# Editing a two-helix minibinder against a bacterial nuclease

An isoleucine lies on a strand of our target, a putative pre-16S rRNA nuclease from a Myxococcales bacterium, with the arginine and histidine side chains of a small binder gathered around it. That binder has 65 residues and two helices.

The target sequence is: MTAPTGRVMGLDIGDRTIGIAISDPGWIIATGVTTVRRTRPADDLEALRALVEAHEITRLVVGWPLRLDGQPGEQTRKVGVLARAIREALGLPVERMDERLTTVAAERALREGGVHGRERRQVVDQVAATLILQGWLDRRQARRRRAEEDGAAG

The binder starts as: SLEGNKTLYETLMMFYVRRVKHVKYLKEKGAPQKEITFHENAAAKLASNLKDVGEEIEKLERAAQ

Computed backbone of the complex, before any changes:
Amino acid sequence: MTAPTGRVMGLDIGDRTIGIAISDPGWIIATGVTTVRRTRPADDLEALRALVEAHEITRLVVGWPLRLDGQPGEQTRKVGVLARAIREALGLPVERMDERLTTVAAERALREGGVHGRERRQVVDQVAATLILQGWLDRRQARRRRAEEDGAAG
Amino acid sequence: SLEGNKTLYETLMMFYVRRVKHVKYLKEKGAPQKEITFHENAAAKLASNLKDVGEEIEKLERAAQ
Repeated sequence: MTAPTGRVMGLDIGDRTIGIAISDPGWIIATGVTTVRRTRPADDLEALRALVEAHEITRLVVGWPLRLDGQPGEQTRKVGVLARAIREALGLPVERMDERLTTVAAERALREGGVHGRERRQVVDQVAATLILQGWLDRRQARRRRAEEDGAAG
Repeated sequence: SLEGNKTLYETLMMFYVRRVKHVKYLKEKGAPQKEITFHENAAAKLASNLKDVGEEIEKLERAAQ
């Protein structure tokens, strides 16, 4: 299991926006940072590159929006296209976090359910990214604890 | 909606509690003040968001009477 180096960035990729969260350097806790407004793909990638450089990002985690039955849908395909472009442009590992393992589906329903005001909308977008990243961080910590327990038992 | 705002509030509260615990841990560990301040500022922003969402919940509950 890789020791933490730099920070991890979590992405909630939507049609018009990308919610952004980052980890602390110890890879323990996720913080919502900003929302990138999508325009052209090249501009989207440059905005992400700037965040990667500003926050010393070494790994990305994207929410993976499978349908409830586990099959990919149209949103899954769209996320996959951008995730591939990110990996190719930035040269960093991009991992997928199954959104069904988080509460992100409920948080996206809040966007449709009318949380009002521009500032509140930004909070909702960043919450989704934070849930995605925190879920990944928590799963990593659980795997580390099990490995330590197995080793200590020897 | 009322239910949506309640869910958002619960999620923000979970983030806030986790952040406050982390600040306490960092202070006990003697972490650099710059790191502590970053997390304290994040906690303050979460508290402000909790206040705003809480007020919306109260407003929606009153409107339902």

The isoleucine is the target's Ile29. Nearby, the binder's first helix lies against a helical face that includes Val127, Thr130 and Leu131. Each candidate edits the parent sequence, meaning the best design so far, and is compared with it. Every structure here, and every gain, loss or tie, is estimated by computation, not measured.

## F38D

What happens if Phe38, which grazes the target's Thr31 from the second helix, becomes aspartate? Predicted affinity decreases sharply, and no reliable pose emerges. Swapping an oily ring for a charge may disturb the interface or the binder's own packing.

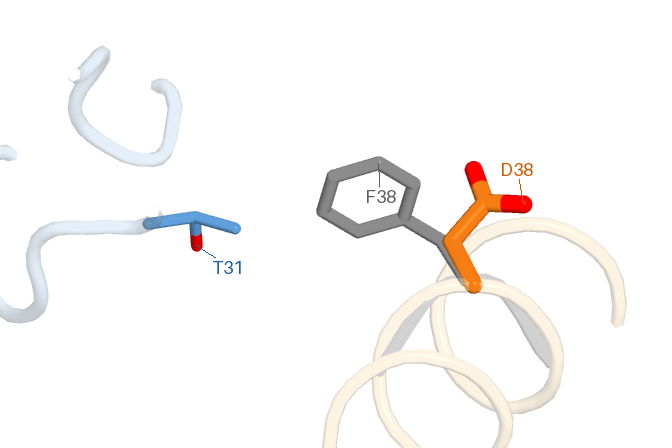
F38D beside Thr31, with the old side chain in gray, the new one in orange and the target in blue. In every panel, a dashed line is a polar contact in that particular model; the text goes by what most predictions agree on, which may be fewer bonds.

## G4R

How does arginine fare in place of Gly4, a first-helix residue that brushes the target's Leu110? The candidate ranks worse, with an uncertain placement. A long, charged side chain may be hard to fit here.

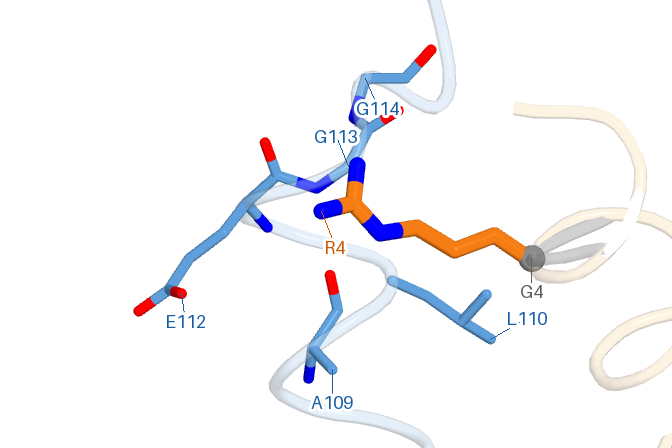
G4R near the target's Leu110, Glu112 and Gly113.

## S1D + L8F + D52Y + E56K

Binder Leu8 rests on Leu110 and Val124, and Ser1 skims Gly113 and Gly114. On the second helix, Asp52 just reaches Arg120, while Glu56 forms a salt bridge with it. What comes of changing all four?

The predicted effect is strongly negative, leaving no dependable pose. Lysine would face Arg120 with a like charge, and phenylalanine may crowd position 8, but neither is tested alone.

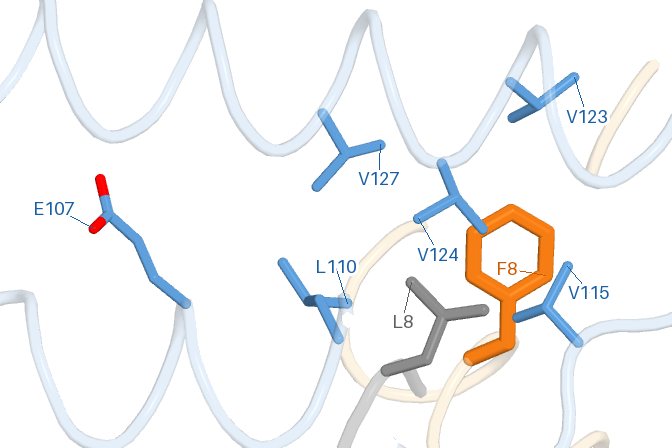
L8F among the target's Leu110, Val124 and Val127.

## H22I

The binder's His22 leans on Ile29 from the first helix. How does isoleucine compare? It is expected to reduce affinity greatly, and the complex cannot be modelled with confidence. Greasiness alone seems insufficient, perhaps because a branched side chain lacks the ring's flat face.

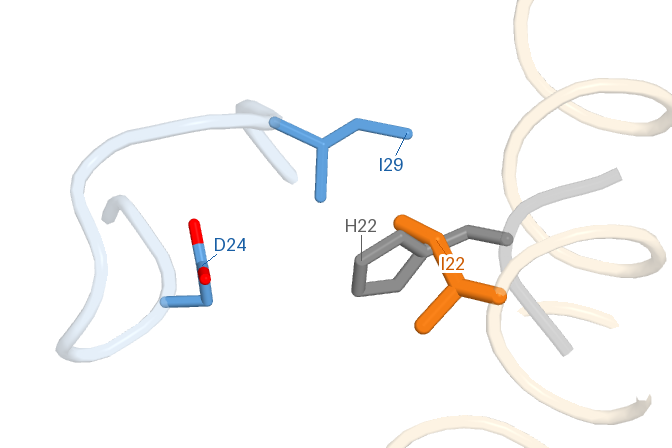
H22I next to the target's Asp24 and Ile29.

## G4A + L12Q + R18E + E56L

Binder Arg18 lies against Ile29, hydrogen-bonds to Gln134 and pairs with Asp138. Gly4 lightly touches Leu110, Leu12 grazes Val123 and Val127, and Glu56 bridges to Arg120. What does replacing them together do?

This candidate ranks far worse and has no trustworthy pose. It removes both salt bridges and puts an acid near Asp138, a plausible cause, though the edits cannot be separated.

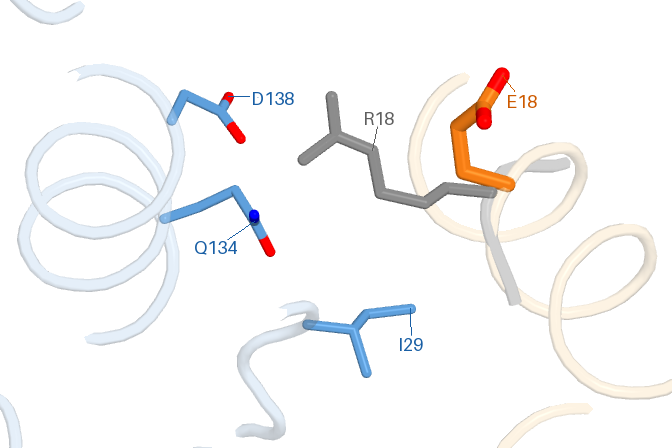
R18E with the target's Ile29, Gln134 and Asp138.

## H22F

What about phenylalanine for His22, still resting on the target's Ile29? Predicted affinity increases greatly, and this becomes the parent sequence.

Phe22 keeps Ile29 and extends to Asp24 and Ile28 in the adjoining loop. Given the isoleucine result, the likely advantage is a broad, flat, nonpolar surface that covers more of this patch.

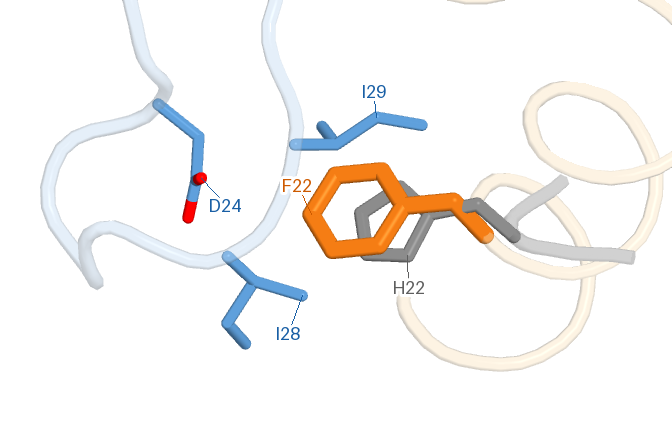
H22F with the target's Asp24, Ile28 and Ile29.

## R18S

Binder Arg18 now contacts Ile29 and Gln134 and keeps its salt bridge to Asp138. How does serine do there? The edit is predicted to be very harmful, and the pose becomes doubtful. Serine is short and neutral, so this single edit suggests that arginine's reach, its charge or both matter.

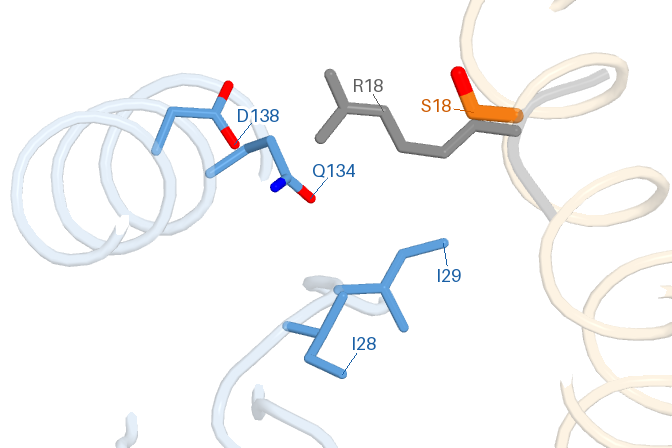
R18S near the target's Ile29, Gln134 and Asp138.

## L12M + R19W + F22N

Binder Arg19 sits against Ile29 and hydrogen-bonds to Thr31 and the backbone of Ala30. Phe22 covers Asp24, Ile28 and Ile29, and Leu12 brushes Val127. Where does editing this trio lead?

It ranks far worse, without a credible pose. Losing the ring at 22 could be enough, although a bulky tryptophan at 19 may contribute.

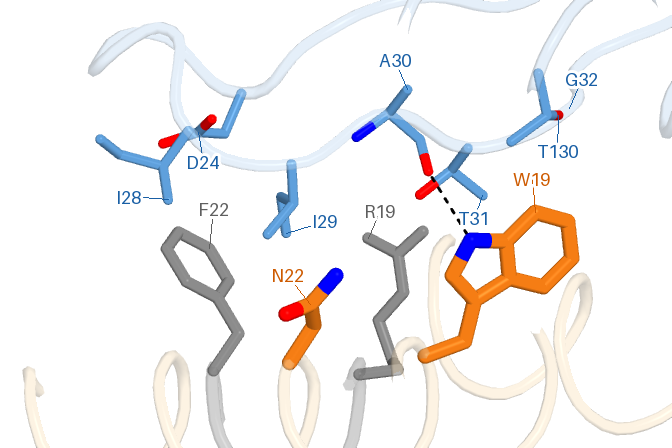
R19W + F22N with the target's Asp24, Ile28, Ile29 and Thr31.

## L8E + L12F + R19K + F22M

Binder Leu8 now rests on Val127, which Leu12 grazes, while Arg19 bonds to Ala30 and Thr31 and Phe22 covers the Ile29 patch. What is the effect of these four swaps?

Predicted affinity decreases steeply, and no placement is convincing. Glutamate brings charge to a nonpolar contact and methionine lacks a ring, so there are several suspects.

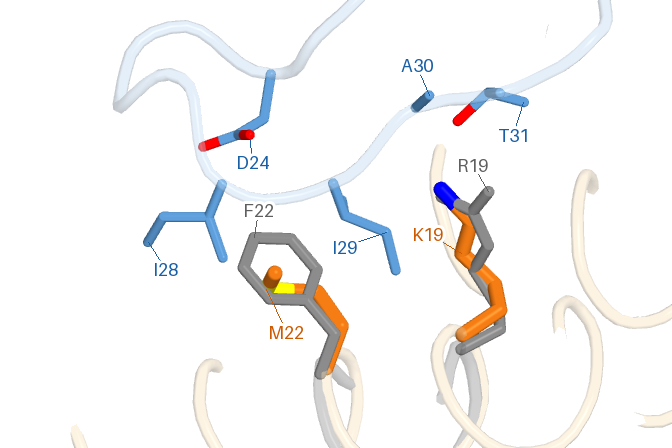
R19K + F22M with the target's Asp24, Ile29, Ala30 and Thr31.

## G4N + R19L + F22W + E35T

Binder Gly4 has no lasting contact at this stage, and Glu35 sits near the like-charged Asp24. Arg19 and Phe22 both lie on Ile29. How does this combination fare?

The predicted effect is heavily negative, with the pose unresolved. Leucine cannot make side-chain hydrogen bonds to Ala30 or Thr31, and tryptophan may be oversized, but the blame cannot be assigned.

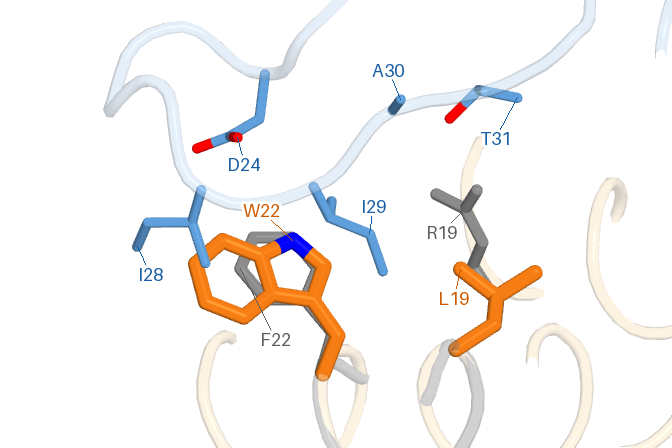
F22W + R19L with the target's Ile28, Ile29 and Thr31.

## T11D + R19H + N49Q + R62K

Binder Thr11 touches Leu131, Arg19 bonds to Ala30 and Thr31, Asn49 just meets Val123, and Arg62 has no regular partner. What do these edits bring? They are expected to enhance affinity, and all four enter the parent sequence.

His19 preserves the arginine's packing and hydrogen bonds, the longer Gln49 settles on Val123, and Lys62 stays free. Asp11 contacts Val127 and Leu131, though it lies near the like-charged Glu107. Elsewhere, binder Leu12 settles on Val127 and Lys45 bonds to Gln126. A snugger fit along the helical face may explain the gain, but no single edit can claim it.

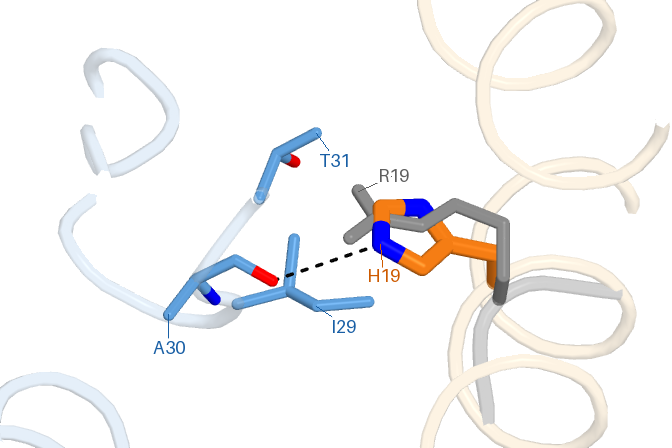
R19H with the target's Ile29, Ala30 and Thr31.

## F15I + H39N + K59R

Binder Phe15 lies on Thr130, Leu131 and Gln134. His39 skims Asp24, Ile29 and Thr31, and Lys59 makes no consistent contact. How do their replacements perform? The candidate ranks better and takes over as the parent sequence.

Ile15 sits on Val127 and Thr130, Asn39 grazes Ile29 and Thr31, and Arg59 remains unengaged. Binder Glu3 gains Leu110, while His19 loses its bond to Ala30. The smaller residue at 15 may let the helix seat differently, though these contacts do not clearly explain the improvement.

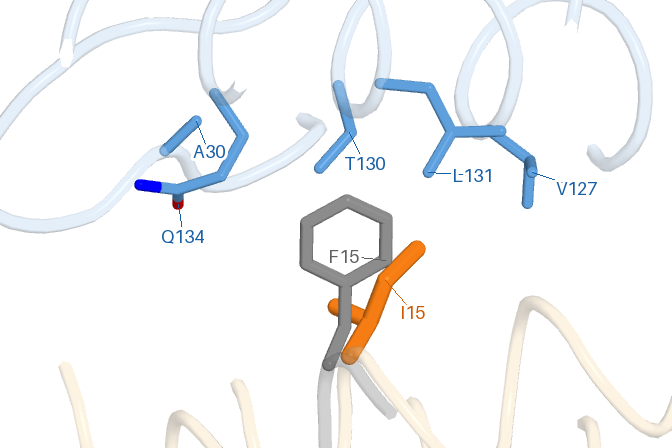
F15I with the target's Val127, Thr130, Leu131 and Gln134.

## E3R + D11Y + F22M + F38N

Binder Glu3 touches Leu110, Asp11 meets Val127 and Leu131, Phe22 covers the Ile29 patch, and Phe38 now rests on Ile22 and Thr31. What follows from changing them all?

The set is expected to reduce affinity severely, and it yields no reliable complex. Removing both aromatic rings from the strand side of the site is a likely, though unisolated, cause.

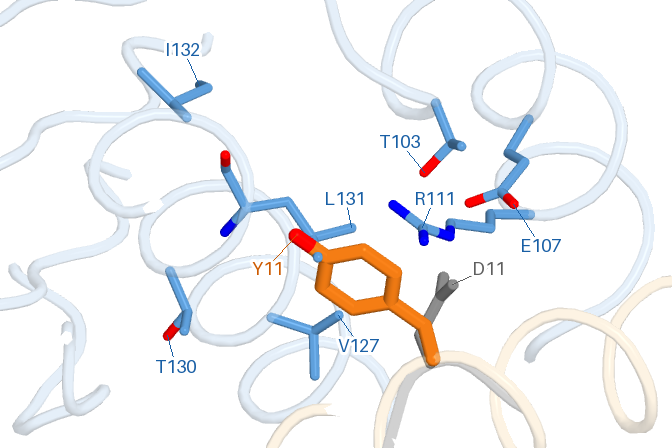
D11Y near the target's Glu107, Val127 and Leu131.

## D11A

Binder Asp11 lies against Val127 and Leu131, close to Glu107. What does alanine change? The edit is predicted to be harmless but no help, so the parent sequence stays.

Ala11 only brushes Val127. Nearby, binder Asn5 bonds to Arg120 and Leu8 gains Leu110, which Glu3 loses. Relief from charge repulsion may offset the reduced packing at 11.

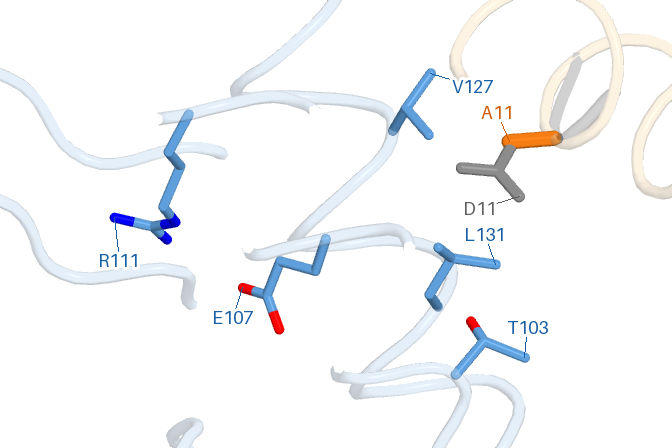
D11A with the target's Glu107, Val127 and Leu131.

## I15L + F22Y + A63E + A64L

Binder Ile15 contacts Val127 and Thr130, and Phe22 spans Asp24, Ile28 and Ile29. Ala63 and Ala64 have no stable target contact. How does this quartet compare? Predicted affinity decreases, and the edits are dropped.

Tyr22 hydrogen-bonds to Asp24 but lets go of Ile28, and Leu15 keeps only Thr130. Positions 63 and 64 stay free. Binder Leu12 loses Val123, while Glu56 regains its salt bridge to Arg120. The added polar contacts apparently fail to repay the lost nonpolar packing.

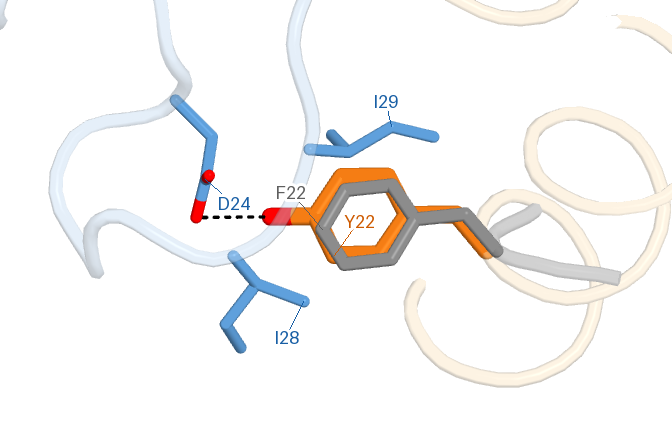
F22Y with the target's Asp24, Ile28 and Ile29.

## N5F

Binder Asn5 hydrogen-bonds to the backbone of Gly114. What does phenylalanine do in its place? Predicted affinity is essentially unchanged, and Asn5 is retained.

The ring lies against Val115, His116 and Arg120, and binder Glu56 pairs with Arg120. At this edge of the site, the new contacts seem to roughly balance the lost hydrogen bond.

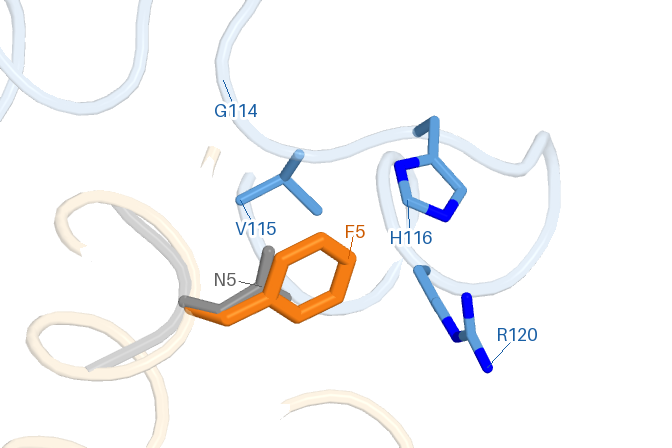
N5F with the target's Gly114, Val115, His116 and Arg120.

## E3D + D11S + L12F

Binder Glu3 touches Leu110, Asp11 meets Val127 and Leu131 beside Glu107, and Leu12 rests on Val123 and Val127. What is the result of these swaps? The candidate ranks worse, leaving the parent sequence in place.

Ser11 hydrogen-bonds to Glu107 and Phe12 keeps both valines, but the shorter Asp3 loses Leu110. Binder Ser1, Thr7 and Leu8 also lose contacts with Gly114, Glu107 and Val127, respectively. The start of the helix may be sitting more loosely.

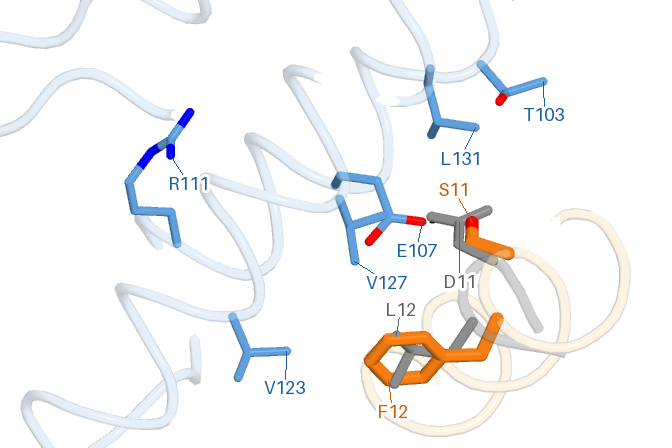
D11S + L12F with the target's Glu107, Val123, Val127 and Leu131.

## The resulting design

The best design carries T11D + F15I + R19H + H22F + H39N + N49Q + K59R + R62K. It ranks far better than the start, and its predicted interface is confident.

Its sequence is: SLEGNKTLYEDLMMIYVRHVKFVKYLKEKGAPQKEITFNENAAAKLASQLKDVGEEIERLEKAAQ

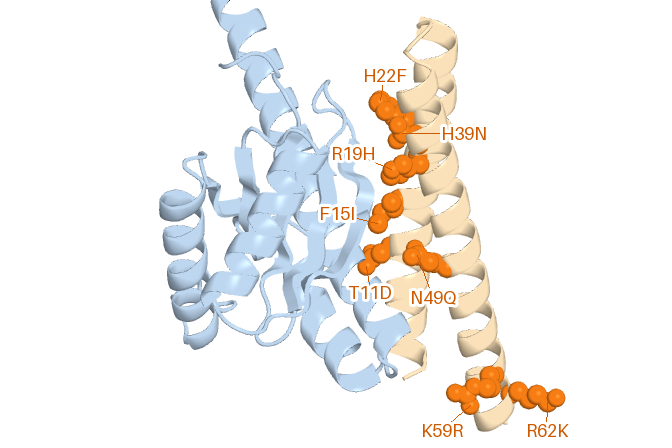
The final complex, with the target in pale blue, the binder in pale orange and the changed side chains as orange spheres.

## What this target wants

The predictions favor phenylalanine at binder position 22, lying across the target's Asp24, Ile28 and Ile29, and arginine at 18, reaching Gln134 and Asp138. Both are supported by single edits, as is keeping Phe38 near Thr31. At 19, arginine and histidine can each pack on Ile29 and hydrogen-bond to Thr31.

Along the helical face, the favored design lays Leu8, Leu12 and Ile15 over Val123, Val124, Val127 and Thr130, with Gln49 alongside, although these positions were edited only in groups. There is more freedom at 5, which accepts asparagine or phenylalanine, and at 11, which accepts aspartate or alanine.

The predictions argue against isoleucine at 22, serine at 18, aspartate at 38 and arginine at 4. More tentatively, they discourage trading nonpolar packing for an extra hydrogen bond.